The target is a plasmid stabilization protein from Gammaproteobacteria.

Target sequence: MNIVIADSARLTLLETKAYYNQEQPGLGYDFVQEFINALGRIQTQPEAWTPLSKRTRRCLMKRFPYSIIFRIQKTHNQIQIIDLMHQKRQPKTY

Starting nanobody sequence: EVQLVESGGGLVQPGRSLTLSCAASGFTIKLKTMGWYRQAPGKQRELVAAILGGVTNYADSVKGRFTISRDNAKNSIYLQMNSLRPEDTALYYCALSEEGGIELPEGTINYWGQGTQVTVSS

Modelled complex:
């Protein structure tokens, strides 16, 4: 299945990268690398991840307190990345 | 300055294989979306495959036949094209987006290679 990233998730990725780079030089690149690694795991086994709601699933990132929120769109043969959610923030309804 | 140099195109018979290479210079390809576009005569340019880290996307017409890969040490990507068909005949372009997602939309592409011709004919 192809991966598609929603504009809002892409914006959050860029903002979070900038945040971590300000915390430590290079840490934002580490965040992006772990995000990409997690996308690879999702793409390999999309249905192996814990459902967050009826239509969405959650993949926890390694090293960082973020979850990748996604849904499987079987009719389009694709995986849609809909959000990056910080664990300490109030959960959104998906 | 960023340059993308394609190689590996040529004339091949249907059912044969080719490997395209694209070497990047001027920056590292790690954490950048790269891919292959193709344009057949009289057709619009279309995405063939994209890669971002270990994540890959493919056009439906090439799934199961083509494989994109990357080699960070050589700052290069590759397109392994198996079971080639006459409809794969096109000019193949290496493409790079600095900020685009894995979808590699044409409007997000910052750099293009010169193109390498693939011709599949009896």
């Amino acid at each position: 299945m192809n991966i598609v990233i929603a504009d809002s998730a892409r914006l959050t990725l860029l903002e979070t990268k900038a945040y971590y780079n300000q915390e430590q030089p290079g840490l934002g690149y580490d965040f992006v690398q772990e995000f990409i690694n997690a996308l690879g795991r999702i793409q390999t086994q999309p249905e192996a991840w814990t459902p967050l709601s009826k239509r969405t699933r959650r993949c926890l990132m390694k090293r960082f307190p973020y979850s990748i929120i996604f849904r499987i769109q079987k009719t389009h043969n694709q995986i849609q990345i809909i959000d990056l959610m910080h664990q300490k923030r109030q959960p959104k309804t998906y | 300055e960023v340059q993308l140099v394609e190689s590996g195109g040529g004339l091949v018979q249907p059912g044969r294989s080719l490997t395209l290479s694209c070497a990047a210079s001027g920056f590292t390809i790690k954490l950048k979306t790269m891919g292959w576009y193709r344009q057949a005569p009289g057709k619009q340019r279309e995405l063939v495959a994209a890669i971002l880290g270990g994540v890959t996307n493919y056009a439906d017409s090439v799934k199961g036949r083509f494989t994109i890969s990357r080699d960070n040490a050589k700052n290069s990507i590759y397109l392994q094209m198996n079971s080639l068909r006459p409809e794969d005949t096109a000019l193949y372009y290496c493409a790079l987006s600095e900020e685009g997602g894995i979808e590699l939309p044409e409007g997000t592409i910052n750099y293009w290679g010169q193109g390498t011709q693939v011709t599949v004919s009896s």

Every structure and binding outcome here is a computed prediction, with no measurement behind it.

What happens when the binder receives Pro105→Glu, at a CDR3 position with no consistent target contact? Predicted affinity decreases sharply, and the starting nanobody remains the working design. The mutant cannot be placed reliably on the target. Proline restricts the backbone, so it may help shape the loop.

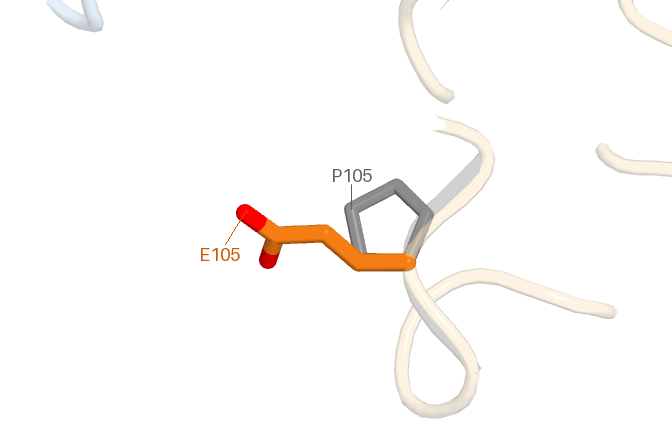
Pro105→Glu is overlaid on the earlier pose, with the old side chain gray and the new one orange; target residues, blue in close-ups, are too distant to appear. Throughout, dashed lines are the polar contacts of just the one model drawn; the discussion ignores those that don't recur across predictions.

The binder's Ile102, in CDR3, rests against target Ile3. What does Ile102→Leu do? This mutant is a better predicted binder and becomes the working design. Leucine meets the same residue, so its different branching may simply fit this hydrophobic spot more comfortably.

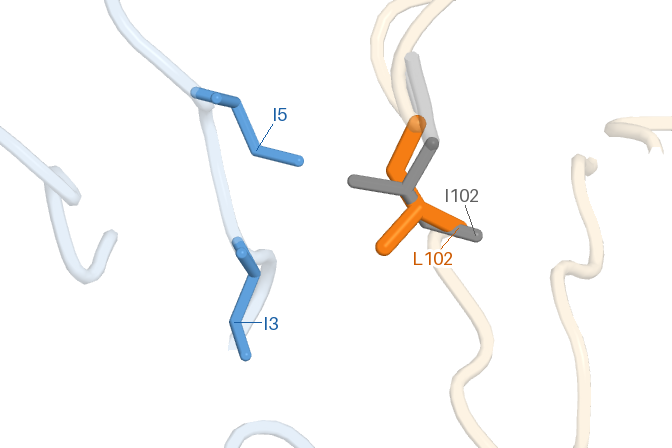
Ile102→Leu is shown with target Ile3 and Ile5.

Binder Leu102 and Glu103 lie against target Ile3 and Val4, respectively. How do Leu102→Ile and Glu103→Arg fare together? The mutant is predicted to bind far worse, and no dependable pose emerges. It undoes a helpful edit and also reverses a charge near target Arg10, which pairs with Glu103 in the starting design. Repulsion is plausible, but its share of the loss is unknown.

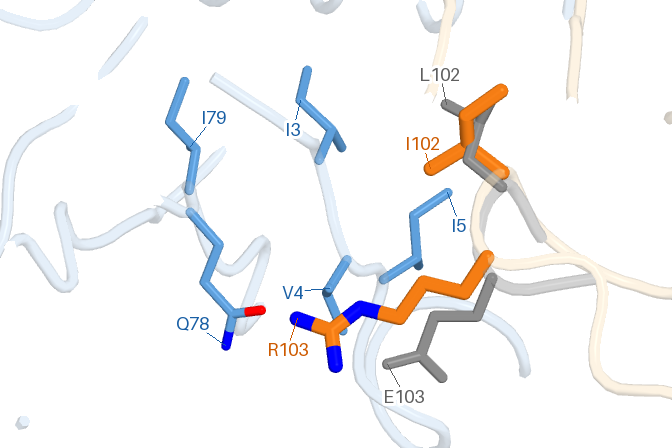
Leu102→Ile and Glu103→Arg are overlaid on the earlier pose beside target Ile3, Val4, Ile5, Gln78 and Ile79.

What follows from Ser97→Gly, where the binder's CDR3 serine makes no lasting contact with the target? Predicted affinity increases, and the edit is kept. Glycine makes no lasting contact either, but binder Glu99 gains a salt bridge to target Lys17. A more flexible backbone may let the loop bring those charges together.

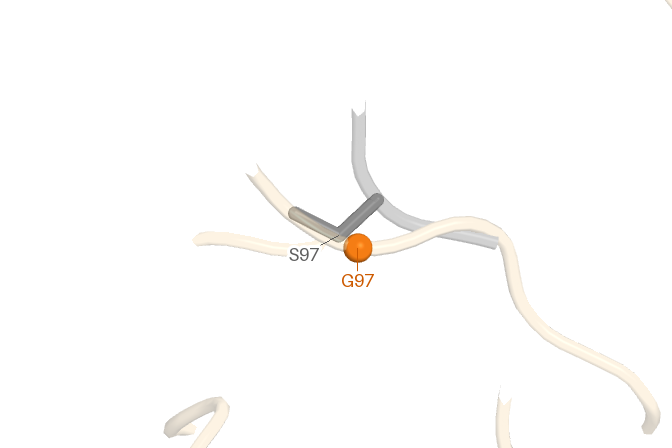
Ser97→Gly is shown with no target residue near enough to draw.

In CDR2, binder Leu52 leans on Ile36 of a target helix. What is the effect of Leu52→Asn? The result is a far poorer predicted binder. Asparagine still reaches Ile36, but the binder shifts and its Val55 loses target Ile3. A polar amide is probably a poor substitute for leucine on this hydrophobic surface.

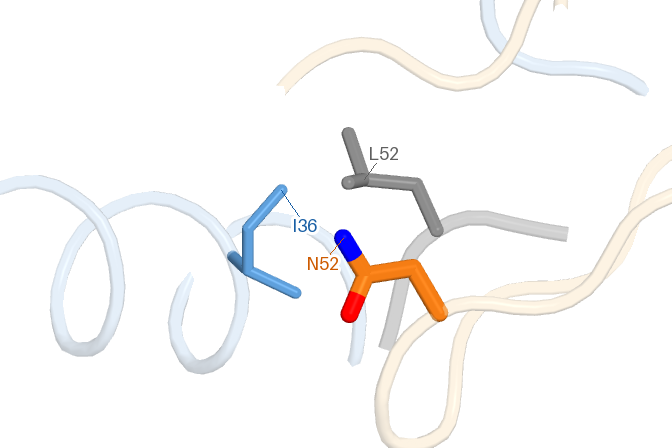
Leu52→Asn appears next to target Ile36.

How does the binder respond to Leu102→Phe, which enlarges the side chain touching target Ile3? It is predicted to bind worse, so leucine stays. The ring contacts target Ile5 as well as Ile3, yet broader contact need not mean better fit. The site seems to prefer a smaller aliphatic group.

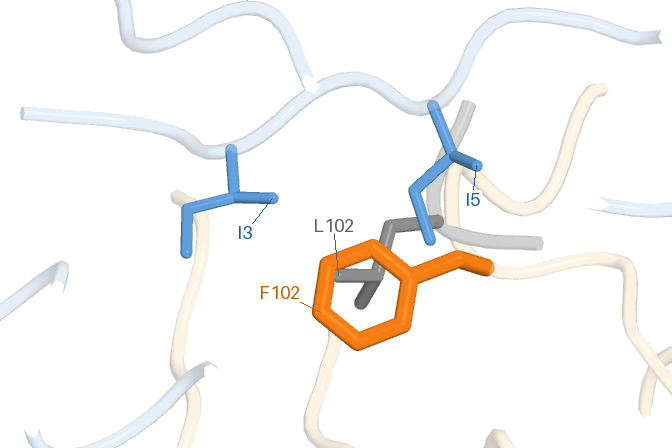
Leu102→Phe is drawn with target Ile3 and Ile5.

Binder Leu31, in CDR1, sits among target Tyr29, Val32, Gln33 and Ile36. What does Leu31→Tyr bring? Predicted affinity is about the same, and the working design keeps leucine. Tyrosine contacts only Tyr29 and Val32 of that helical patch, where its larger surface may offset what it gives up.

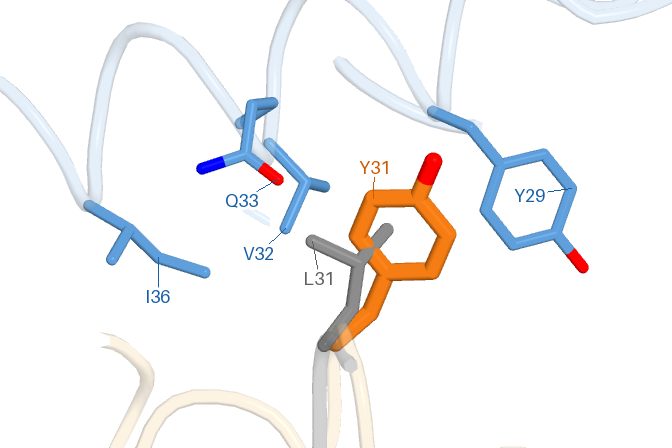
Leu31→Tyr faces target Tyr29, Val32, Gln33 and Ile36.

What if Glu103→Phe replaces the binder's glutamate lying against target Val4? Predicted affinity decreases greatly. Phenylalanine meets target Leu14 in a shifted pose, while binder Leu31 loses target Tyr29 and binder Val55 and Asn57 lose their packing against target Ile3. Taken with the arginine mutant, this suggests that glutamate helps align the binder along the target strand.

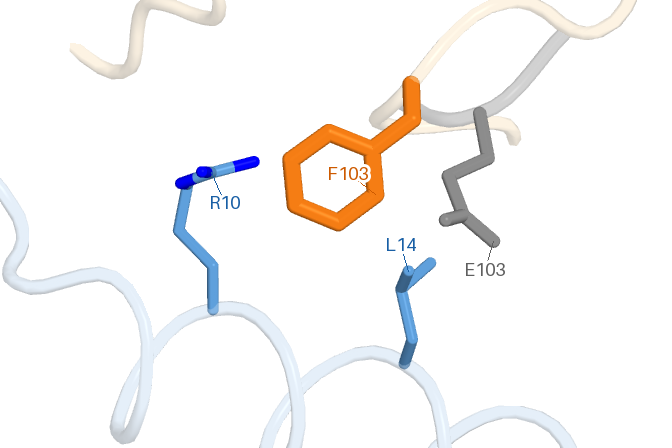
Glu103→Phe is shown near target Arg10 and Leu14, with the old binder overlaid on the new pose.

Binder Gly101 only grazes target Ile5 and Arg10, while binder Leu102 contacts target Ile3. What comes of combining Gly101→Phe with Leu102→Ile? The mutant is predicted to bind better, and both edits enter the working design. Phe101 lies against target Arg10, and Ile102 against target Ile5 and Leu39. Binder Glu99 gains packing with target Lys17, though binder Asn57 loses its packing with target Ile3. The ring may supply surface that glycine lacks, but the gain belongs to the pair.

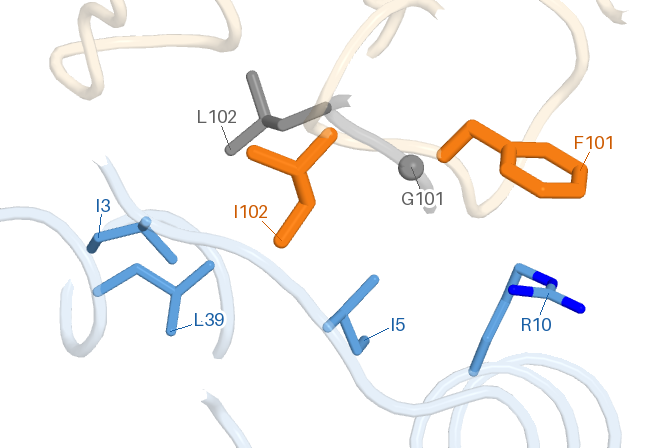
Gly101→Phe and Leu102→Ile appear among target Ile3, Ile5, Arg10 and Leu39.

Binder Lys30 brushes target Gln33, and binder Gly54 skims target Ile36 and Gln43. Where do Lys30→Gln and Gly54→Ala lead? Predicted affinity hardly moves, and neither is kept. Gln30 hydrogen-bonds to target Gln33, and Ala54 just reaches target Gln43. Binder Leu31 and Ile102 also pick up target Val32 and Ile3, respectively. The contacts do not explain why these additions bring no benefit.

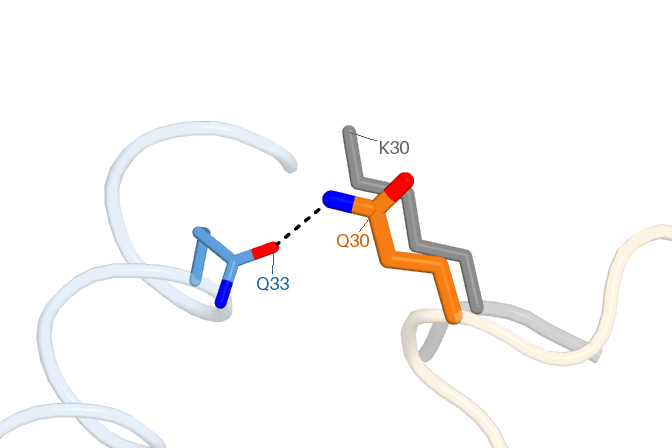
Lys30→Gln is shown beside target Gln33.

With the binder's Phe101 resting on target Arg10, what does Phe101→Ile do? It gives a poorer predicted binder. Isoleucine still touches Arg10, and binder Asn57 regains packing with target Ile3. However, binder Glu99 no longer nestles against target Leu14 and Lys17, and binder Ile102 loses target Leu39. A flat ring probably suits arginine better and helps seat the neighboring loop residues.

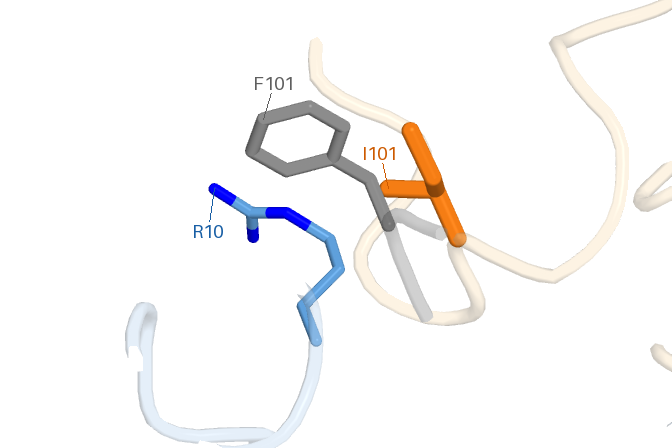
Phe101→Ile is drawn against target Arg10.

How does Lys30→Thr fare, given the binder lysine's glancing contact with target Gln33? The mutant is predicted to bind about equally well, and lysine is retained. Threonine touches Gln33 just as lightly, suggesting that this CDR1 position contributes little.

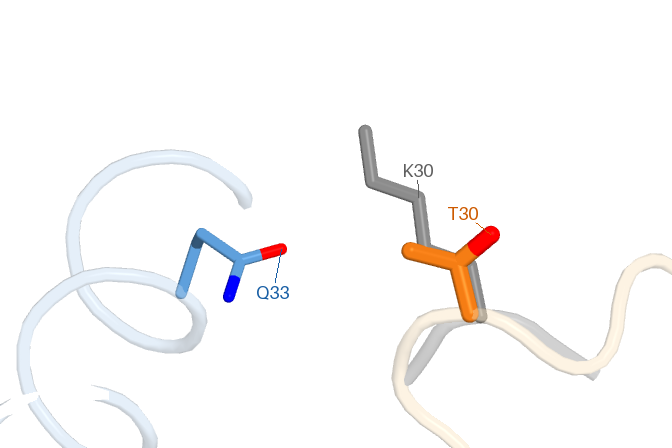
Lys30→Thr appears with target Gln33.

Suppose the binder takes Lys30→Arg at its light contact with target Gln33, and Phe101→Asn where it covers target Arg10. What results? Predicted affinity decreases. Both new residues keep the old partners, but binder Ile102 trades target Leu39 for Ile3, and binder Glu103 loses its hydrogen bond to the backbone of target Ile5. Since position 30 tolerates other edits, losing the ring is the likelier cause, although this pair does not isolate it.

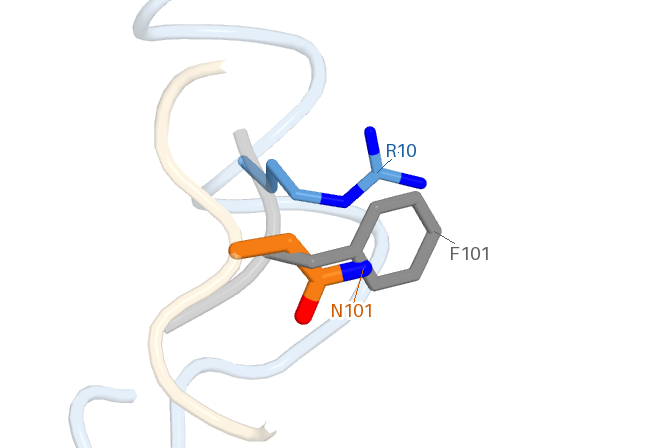
Phe101→Asn is shown next to target Arg10.

Binder Glu99 lies along target Leu14 and Lys17 and forms a salt bridge with the lysine. What does shortening it through Glu99→Asp do? Predicted binding is essentially unchanged, and glutamate stays. Aspartate keeps the salt bridge without the packing, while binder Asn57 gains packing with target Ile3 and binder Ile102 loses target Leu39. Charge appears to matter more here than length.

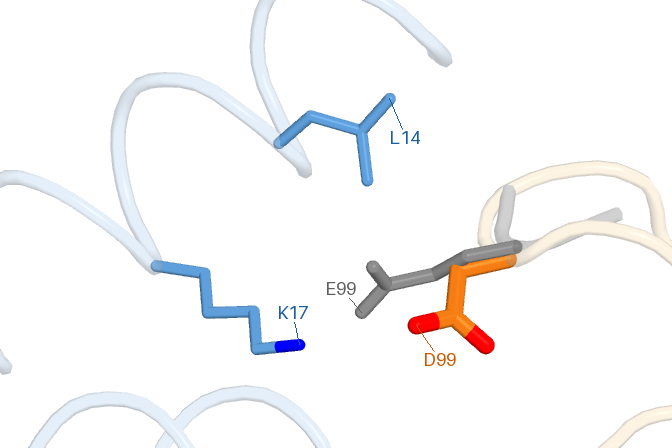
Glu99→Asp is drawn with target Leu14 and Lys17.

Binder Leu52 contacts target Ile36, and the backbone of binder Thr56 hydrogen-bonds to target Gln43. What happens with Leu52→Phe and Thr56→Asn? This mutant is predicted to bind worse and is set aside. Phe52 spreads over target Phe35, Ile36 and Leu39, and Asn56 keeps the backbone bond. Binder Leu31 gains target Val32, but binder Ile102 loses target Leu39. The ring may crowd that shared patch, though either edit could be responsible.

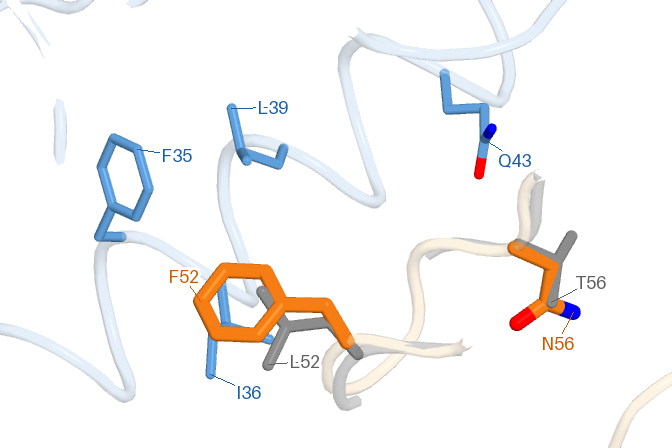
Leu52→Phe and Thr56→Asn appear with target Phe35, Ile36, Leu39 and Gln43.

Binder Phe101 covers target Arg10, and binder Ile102 touches target Ile5 and Leu39. How do Phe101→Glu and Ile102→Tyr perform together? The mutant is a much poorer predicted binder. Glu101 forms a salt bridge with target Arg10, and Tyr102 meets target Ile5, Arg10 and Leu13, but binder Glu99 loses its packing against target Leu14 and Lys17. Removing the ring at 101 and adding one at 102 may both be costly, as the single edits there suggest.

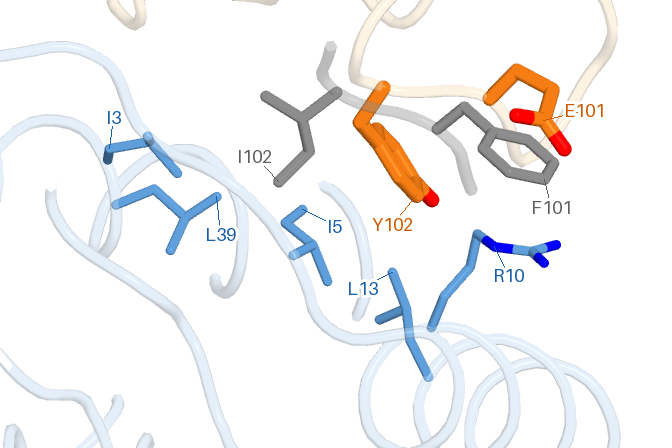
Phe101→Glu and Ile102→Tyr are shown among target Ile3, Ile5, Arg10, Leu13 and Leu39.

The best design overall is the working design carrying Ser97→Gly and Gly101→Phe, with position 102 back at isoleucine. It is predicted to bind far better than the start, and its interface is modelled with confidence.

Final sequence: EVQLVESGGGLVQPGRSLTLSCAASGFTIKLKTMGWYRQAPGKQRELVAAILGGVTNYADSVKGRFTISRDNAKNSIYLQMNSLRPEDTALYYCALGEEGFIELPEGTINYWGQGTQVTVSS

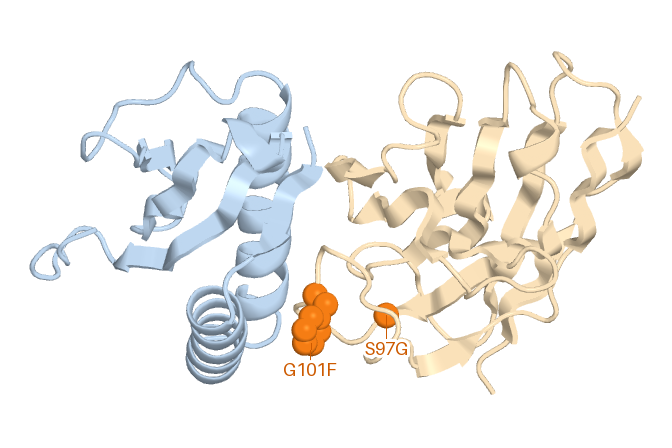
The final complex has the target in pale blue, the binder in pale orange and the side chains that differ from the start as orange spheres.

The predictions favor a binder that joins hydrogen bonding along the target's first strand with hydrophobic contact on its helices. Binder Asn57 and Glu103 bond to the backbone of target Ile3 and Ile5, while the backbones of binder Tyr58 and Thr56 bond to target Asn2 and Gln43. Binder Leu31, Leu52 and Val55 cover the surface around target Tyr29, Ile36 and Leu39.

In CDR3, the predictions favor glycine at 97, an acid at 99 facing target Lys17, phenylalanine at 101 against target Arg10, and leucine or isoleucine at 102. Binder position 30 is tolerant, and 31 accepts tyrosine. They disfavor a polar residue at 52, an aromatic ring at 102 and possibly at 52, and the tested replacements of Glu103 and Pro105. On this target, an added contact alone is no assurance of higher predicted affinity.